# Designing a nanobody against a mycobacterial A/B barrel protein

An arginine on a β-strand offers a positive charge beside a helical patch of mixed polar and hydrophobic side chains. This is our site on a stress-response A/B barrel domain-containing protein from Mycobacteriaceae. All structures and binding effects here are computed, and only experiments could confirm them.

Target sequence: MPFTHIVMFKWKDESFAGQPVADALQAVVATVDGVQSYVCGPDINFSPGSVDFAVVGTFDDRDSFVAYRDHPEHQRIINEMIVPNLDTRTVAQLES

Starting nanobody: EVQLVESGGGLVQAGGSLRLSCVASGIIDPDQYNAWYRQPPGNERDWVATITPTGILEADSVKGRFTVSRDNAKNTLYLQMNSLEPEDTATYYCWDLDNVIWGQGTLVTVSS

Folding the sequences together gives this model.
Amino acid sequence: MPFTHIVMFKWKDESFAGQPVADALQAVVATVDGVQSYVCGPDINFSPGSVDFAVVGTFDDRDSFVAYRDHPEHQRIINEMIVPNLDTRTVAQLES
Amino acid sequence: EVQLVESGGGLVQAGGSLRLSCVASGIIDPDQYNAWYRQPPGNERDWVATITPTGILEADSVKGRFTVSRDNAKNTLYLQMNSLEPEDTATYYCWDLDNVIWGQGTLVTVSS
């Protein structure tokens, strides 16, 4: 059953550049099996009240998502790039 | 509401060891991602080590010297610090990703 993971961030400092985070995440995704689609990056601020960064990834199943989630390079991005700059994190996960 | 409380900090001589504890209060997901960070005096918080359901990751600066572990029955995260150096002097914080919260910190001072 396809598993869709959605996460949104607001940064502590709105001047923090999210594109390096997006580039690093895409590089990890390129090495991981079971990814059906993966879009991430700085919010384009098209609508008022939007966040600073978003990720939408769809995986073949829960196990494929877990392999991505726990991948050492993904965890390095979280620990070194995201958490130090993170103000809020909101998550939604769906199965279809 | 979840709170994280660190303990075990103190004064230790270089080459010594300390074990830090982080006790979580409230409702805790046993698959939680927990991490240790540290803030040296006058500096930003730096990542130290993370435990996930499937493994442990450590910053290069502490690899081989620090070990993170978790006792889920006690809702406690541990940091075993060995071969301590003066540059390890910092306030150590535990962090919980799912709740997006920090503990209050515990001070470790390593004297030369």
């Amino acid at each position: 059953m396809p598993f869709t993971h959605i996460v949104m961030f607001k940064w502590k400092d709105e001047s923090f550049a999210g594109q390096p985070v997006a580039d690093a995440l895409q590089a990890v995704v390129a090495t991981v099996d079971g990814v059906q689609s993966y879009v991430c990056g700085p919010d384009i601020n098209f609508s008022p009240g939007s966040v600073d960064f978003a990720v939408v990834g769809t995986f073949d199943d829960r196990d494929s998502f877990v392999a991505y989630r726990d991948h050492p390079e993904h965890q390095r991005i979280i620990n070194e790039m995201i958490v130090p700059n993170l103000d809020t994190r909101t998550v939604a996960q769906l199965e279809s | 509401e979840v709170q994280l409380v660190e303990s075990g900090g103190g004064l230790v001589q270089a080459g010594g060891s300390l074990r830090l504890s982080c006790v979580a209060s409230g409702i805790i997901d046993p698959d939680q991602y927990n991490a240790w960070y540290r803030q040296p005096p006058g500096n930003e918080r730096d990542w130290v080590a993370t435990i996930t359901p499937t493994g442990i990751l450590e910053a290069d600066s502490v690899k081989g010297r620090f070990t993170v572990s978790r006792d889920n029955a006690k809702n406690t995260l541990y940091l075993q610090m060995n071969s301590l150096e003066p540059e390890d002097t910092a306030t150590y914080y535990c962090w919980d990703l799912d709740n997006v919260i920090w503990g209050q910190g515990t001070l470790v001072t390593v004297s030369s």

Numbering runs sequentially along each chain, not by an antibody scheme. The binder's CDR1 and CDR2 meet the helical residues R69, D70, P72 and Q75. Its framework covers target N79, E80 and V83, while CDR3 reaches L86 and the strand arginine, R89.

Mutations are always in the binder. Each mutant is built from and compared with the reference, the best design so far.

## Y33V + L97A + D98E

What happens when Y33V in CDR1 joins L97A and D98E in CDR3?

Result: The mutant ranks lower and is dropped. Binder Y33 hydrogen-bonds to target R69 and D70, which valine's side chain cannot do. A97 trades side-chain packing against target R89 for a backbone hydrogen bond, and E98 loses the salt bridge to it. Any of these could contribute.

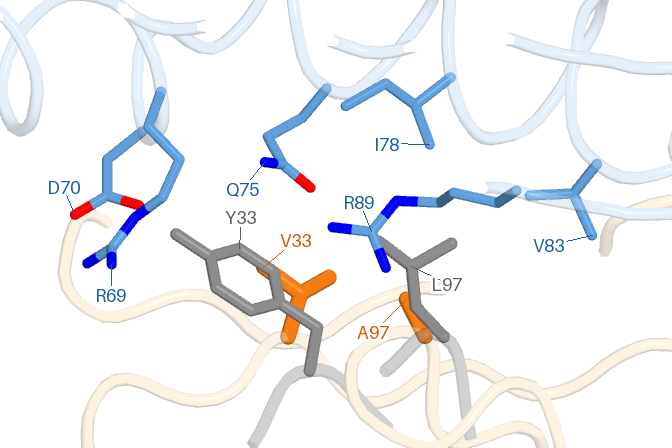
Y33V and L97A near target R69, D70, Q75 and R89, with old side chains gray, new ones orange and target residues blue. Throughout, dashed lines are the polar contacts of just the one model drawn; the text goes by what most predictions agree on, which may be fewer bonds.

## G55V + W95M

How does the binder fare with G55V in CDR2 and W95M in CDR3?

Result: The pair is computed to be favorable and becomes the reference. V55 brushes target D70 and P72, where glycine made no lasting contact. M95 keeps tryptophan's contact with target V83 but releases L86. Binder D31 also gains a salt bridge to target R69, so credit cannot be assigned.

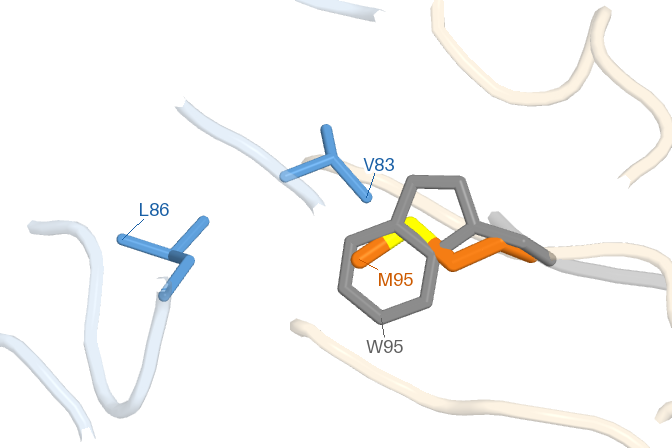
W95M beside target V83 and L86.

## D31G

Does D31G, which removes that CDR1 acid, help or hurt?

Result: It is a predicted gain and is carried forward. The salt bridge to target R69 disappears, but binder Y33 now hydrogen-bonds to target Q75 and rests against Q75 and I78. Glycine's flexibility may let the loop seat its tyrosine better.

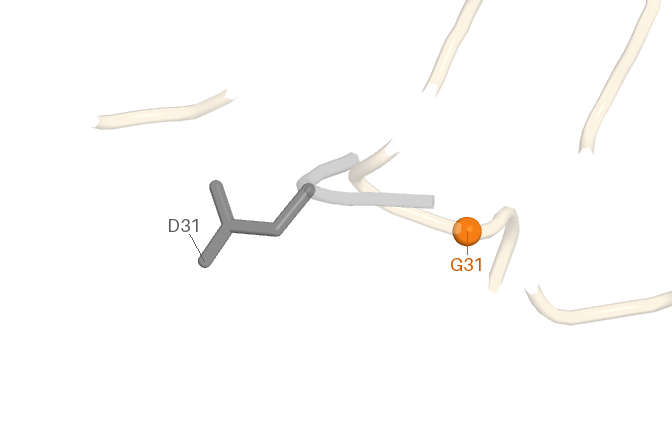
D31G, with the old binder laid onto the new pose.

## L57M + L97F

What do the hydrophobic swaps L57M in CDR2 and L97F achieve?

Result: They are predicted to be neutral, and the reference stays. M57 lies against target Q75, as leucine does. F97 adds target I78 and L86 to leucine's contacts with V83 and R89, yet the broader coverage brings no net benefit.

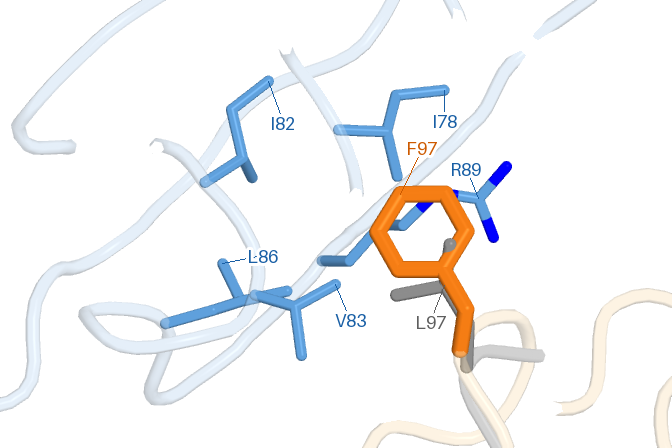
L97F among target I78, V83, L86 and R89.

## E58N

Does removing a CDR2 charge with E58N matter?

Result: The mutant ranks about level and is not kept. Neither side chain holds a persistent contact with the target, which probably explains the indifference.

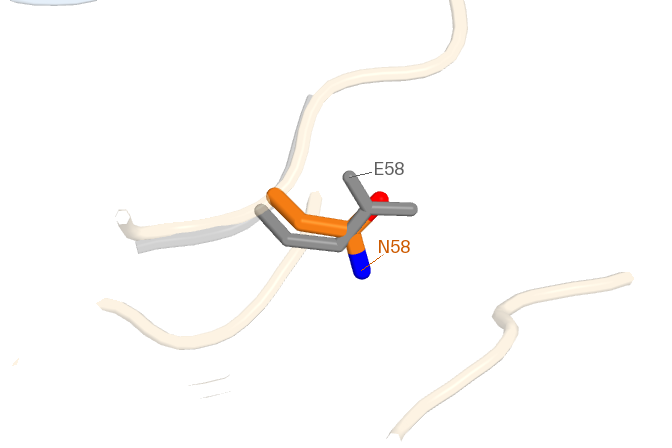
E58N on the binder.

## M95W

What does M95W do on its own?

Result: It is computed to be unfavorable, so methionine stays. Tryptophan regains target L86 alongside V83, but binder Y33 shifts from target Q75, I78 and N79 toward R69 and D70. The cost may lie in that rearrangement.

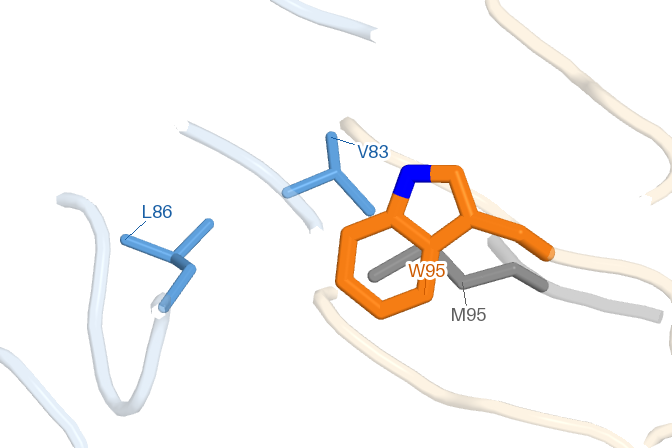
M95W beside target V83 and L86.

## D98Y

How does D98Y, an aromatic ring in place of an acid, suit the strand arginine?

Result: It is a large predicted loss and is discarded. Y98 leans against target R89 but cannot form aspartate's salt bridge, and binder Y33 again leaves target Q75 and I78. This position seems to prefer a negative charge.

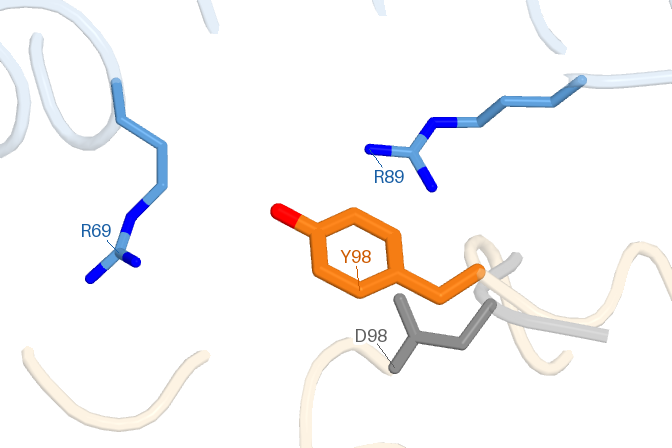
D98Y with target R69 and R89.

## T54N + L97D + V100I

What follows from T54N in CDR2 with L97D and V100I in CDR3?

Result: The mutant ranks far lower and is set aside. N54 keeps threonine's hydrogen bond to target D70 but loses the one to R69. D97 gains a salt bridge to target R89 while giving up V83, and I100 touches R89 as well as L86. An acid may be ill suited so near hydrophobic residues, though no mutation is isolated.

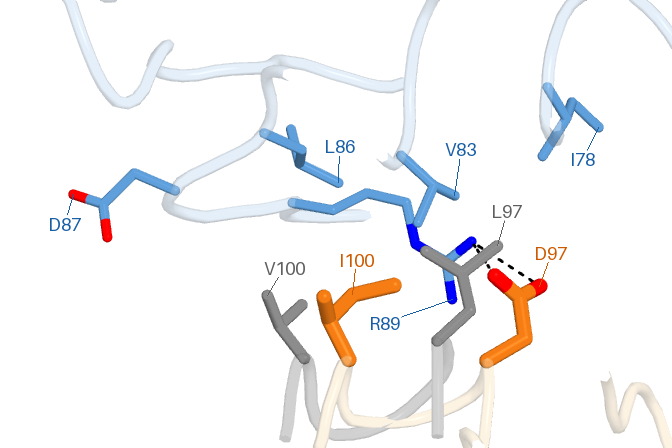
L97D and V100I near target V83, L86 and R89.

## V55R + L57H + D98Y

How does D98Y behave alongside V55R and L57H?

Result: This is a poorer predicted binder, so the reference holds. R55 touches target D70 without a salt bridge and loses valine's contact with Q75. H57 adds a hydrogen bond to D70. Y98 only grazes target R89 and, given its effect alone, is the likeliest liability.

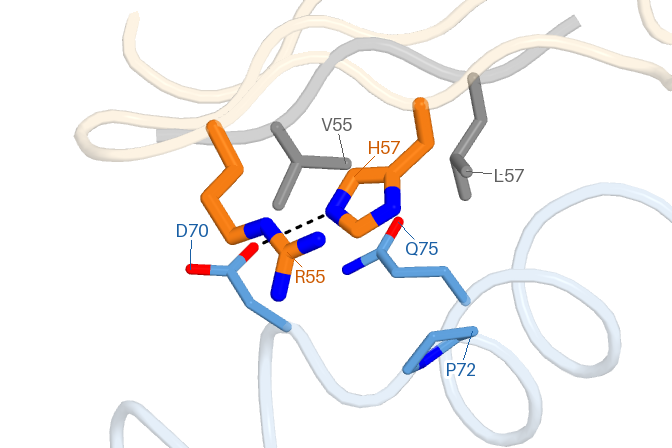
L57H and V55R near target D70, P72 and Q75.

## Y33F + V55A

What comes of trimming a hydroxyl with Y33F and two methyls with V55A?

Result: The pair is predicted to be deleterious and is not adopted. F33 sits against target R69, losing tyrosine's hydrogen bonds to Q75 and N79. A55 no longer reaches target D70 or Q75. Either loss could matter.

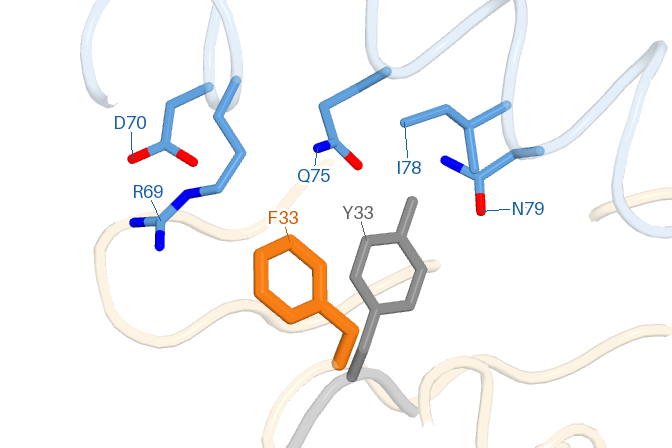
Y33F among target R69, Q75, I78 and N79.

## L97F + V100I

What if L97F is paired with V100I?

Result: The mutant is a much poorer predicted binder and is dropped. F97 adds target I78, while I100 contacts R89 instead of valine's partner, L86. Since L97F is tolerated alongside L57M, suspicion falls on isoleucine, perhaps through crowding, but V100I is not tested alone.

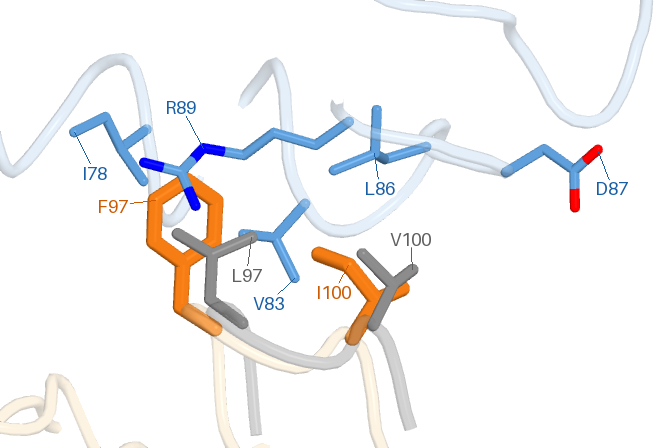
L97F and V100I near target I78, L86 and R89.

## Y33H + L97D + D98E

How does Y33H fare with the adjacent acids of L97D and D98E?

Result: The combination is computed to be strongly unfavorable and is not retained. H33 exchanges target Q75, I78 and N79 for R69 and D70. D97 takes over the salt bridge to target R89 but loses V83, and E98 makes only a backbone hydrogen bond to R89. A salt bridge by itself is evidently not enough.

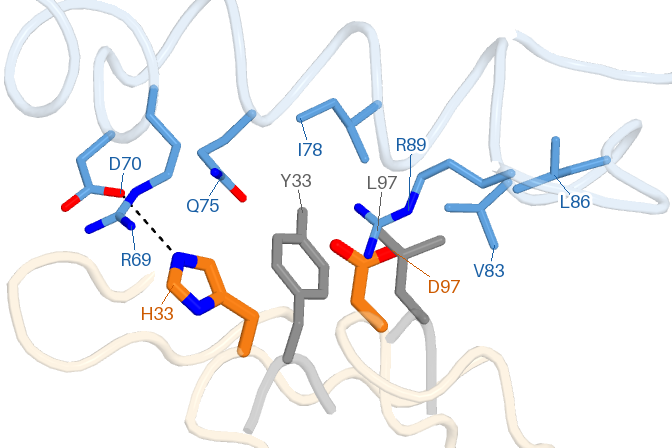
Y33H and L97D with target R69, D70, Q75, V83 and R89.

## Y33Q + T54S + M95W

What does M95W do in the company of Y33Q and T54S?

Result: The mutant ranks higher and becomes the reference. Q33 retains a hydrogen bond to target Q75 while lying against R69. S54 keeps the bond to target D70 but not R69, and binder T52 gains one to D70. W95 covers target V83 and L86. Because M95W alone ranks lower, context matters: flexible glutamine may accommodate tryptophan better than tyrosine does.

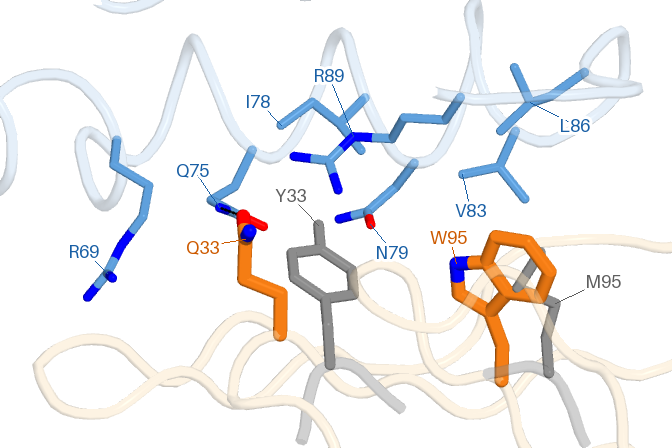
Y33Q and M95W with target R69, Q75, V83 and L86.

## Q32H + E58Y

What do two new rings, Q32H in CDR1 and E58Y in CDR2, bring?

Result: They give a predicted loss and are left behind. H32 forfeits glutamine's hydrogen bond to target R69. Y58 makes a backbone hydrogen bond to target R76, which glutamate only skims. The lost bond is a plausible but unproven cause.

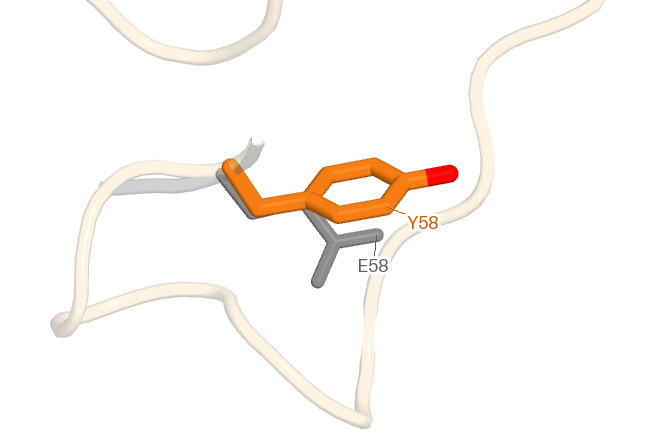
E58Y on the binder.

## L57V

Does shortening a side chain with L57V change things?

Result: It is predicted to be neutral, and leucine stays. Valine keeps target P72 and exchanges Q75 for R76, apparently an even trade.

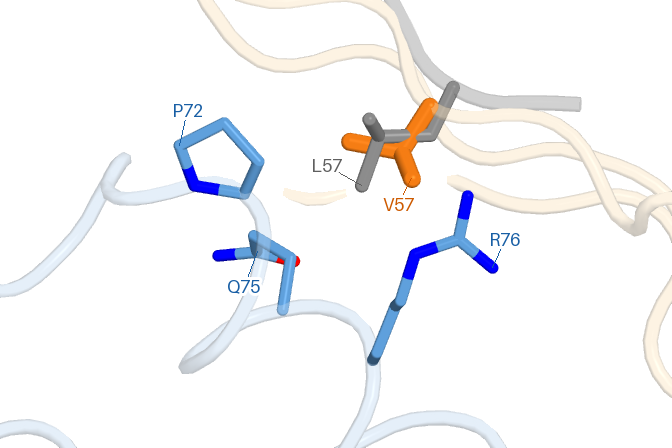
L57V beside target P72, Q75 and R76.

## L57V + D98E

And what if L57V is combined with D98E?

Result: The mutant ranks about the same, leaving the reference unchanged. V57 makes the same trade, while the longer E98 loses the salt bridge and only brushes target R89. Keeping a negative charge nearby may therefore matter more than the exact pairing.

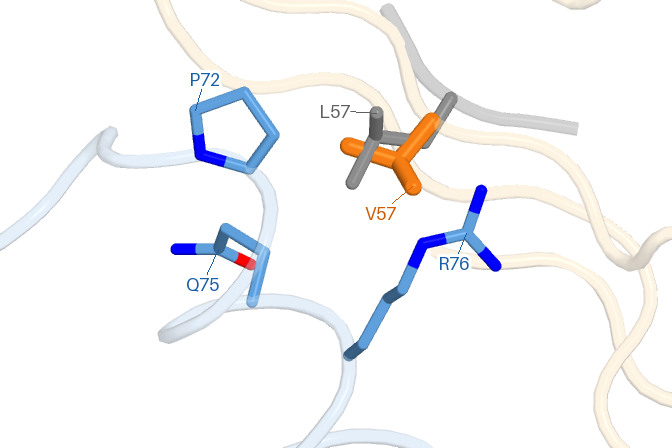
L57V with target P72, Q75 and R76.

## The final design

The best design carries D31G + Y33Q + T54S + G55V, with position 95 back at tryptophan. It ranks far higher than the start, and its interface is predicted with confidence.

Final nanobody: EVQLVESGGGLVQAGGSLRLSCVASGIIDPGQQNAWYRQPPGNERDWVATITPSVILEADSVKGRFTVSRDNAKNTLYLQMNSLEPEDTATYYCWDLDNVIWGQGTLVTVSS

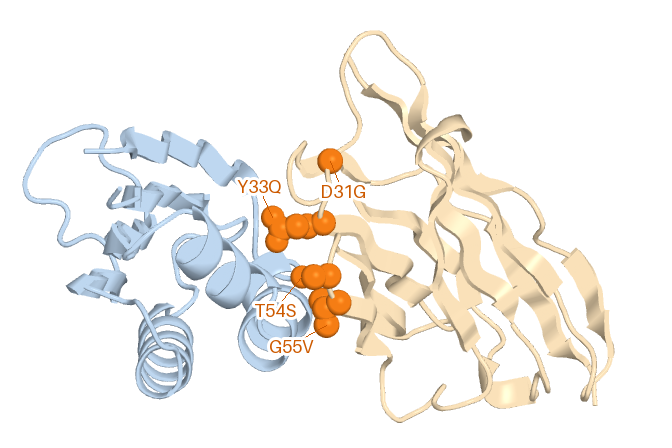
The whole final complex, with the target pale blue, the binder pale orange and side chains that differ from the start as orange spheres.

## What this target wants

At target R69, D70 and Q75, the predictions favor hydrogen-bonding side chains: binder Q32, Q33, T52 and S54. Glycine is preferred to aspartate at 31. Binder V55 and L57 provide aliphatic cover for target P72, with valine also tolerated at 57.

In the middle, binder Y37 and T50 hydrogen-bond to target N79, W47 lies against N79 and E80, and W102 meets V83, though none of these is varied. Position 95 covers target V83 with methionine or tryptophan, the better choice depending on other mutations.

Near target R89, the predictions favor a hydrophobic leucine at binder 97 and an acid at 98. They argue against tyrosine at 98 and, from combined mutants only, against aspartate at 97, isoleucine at 100 and nonpolar residues at 33.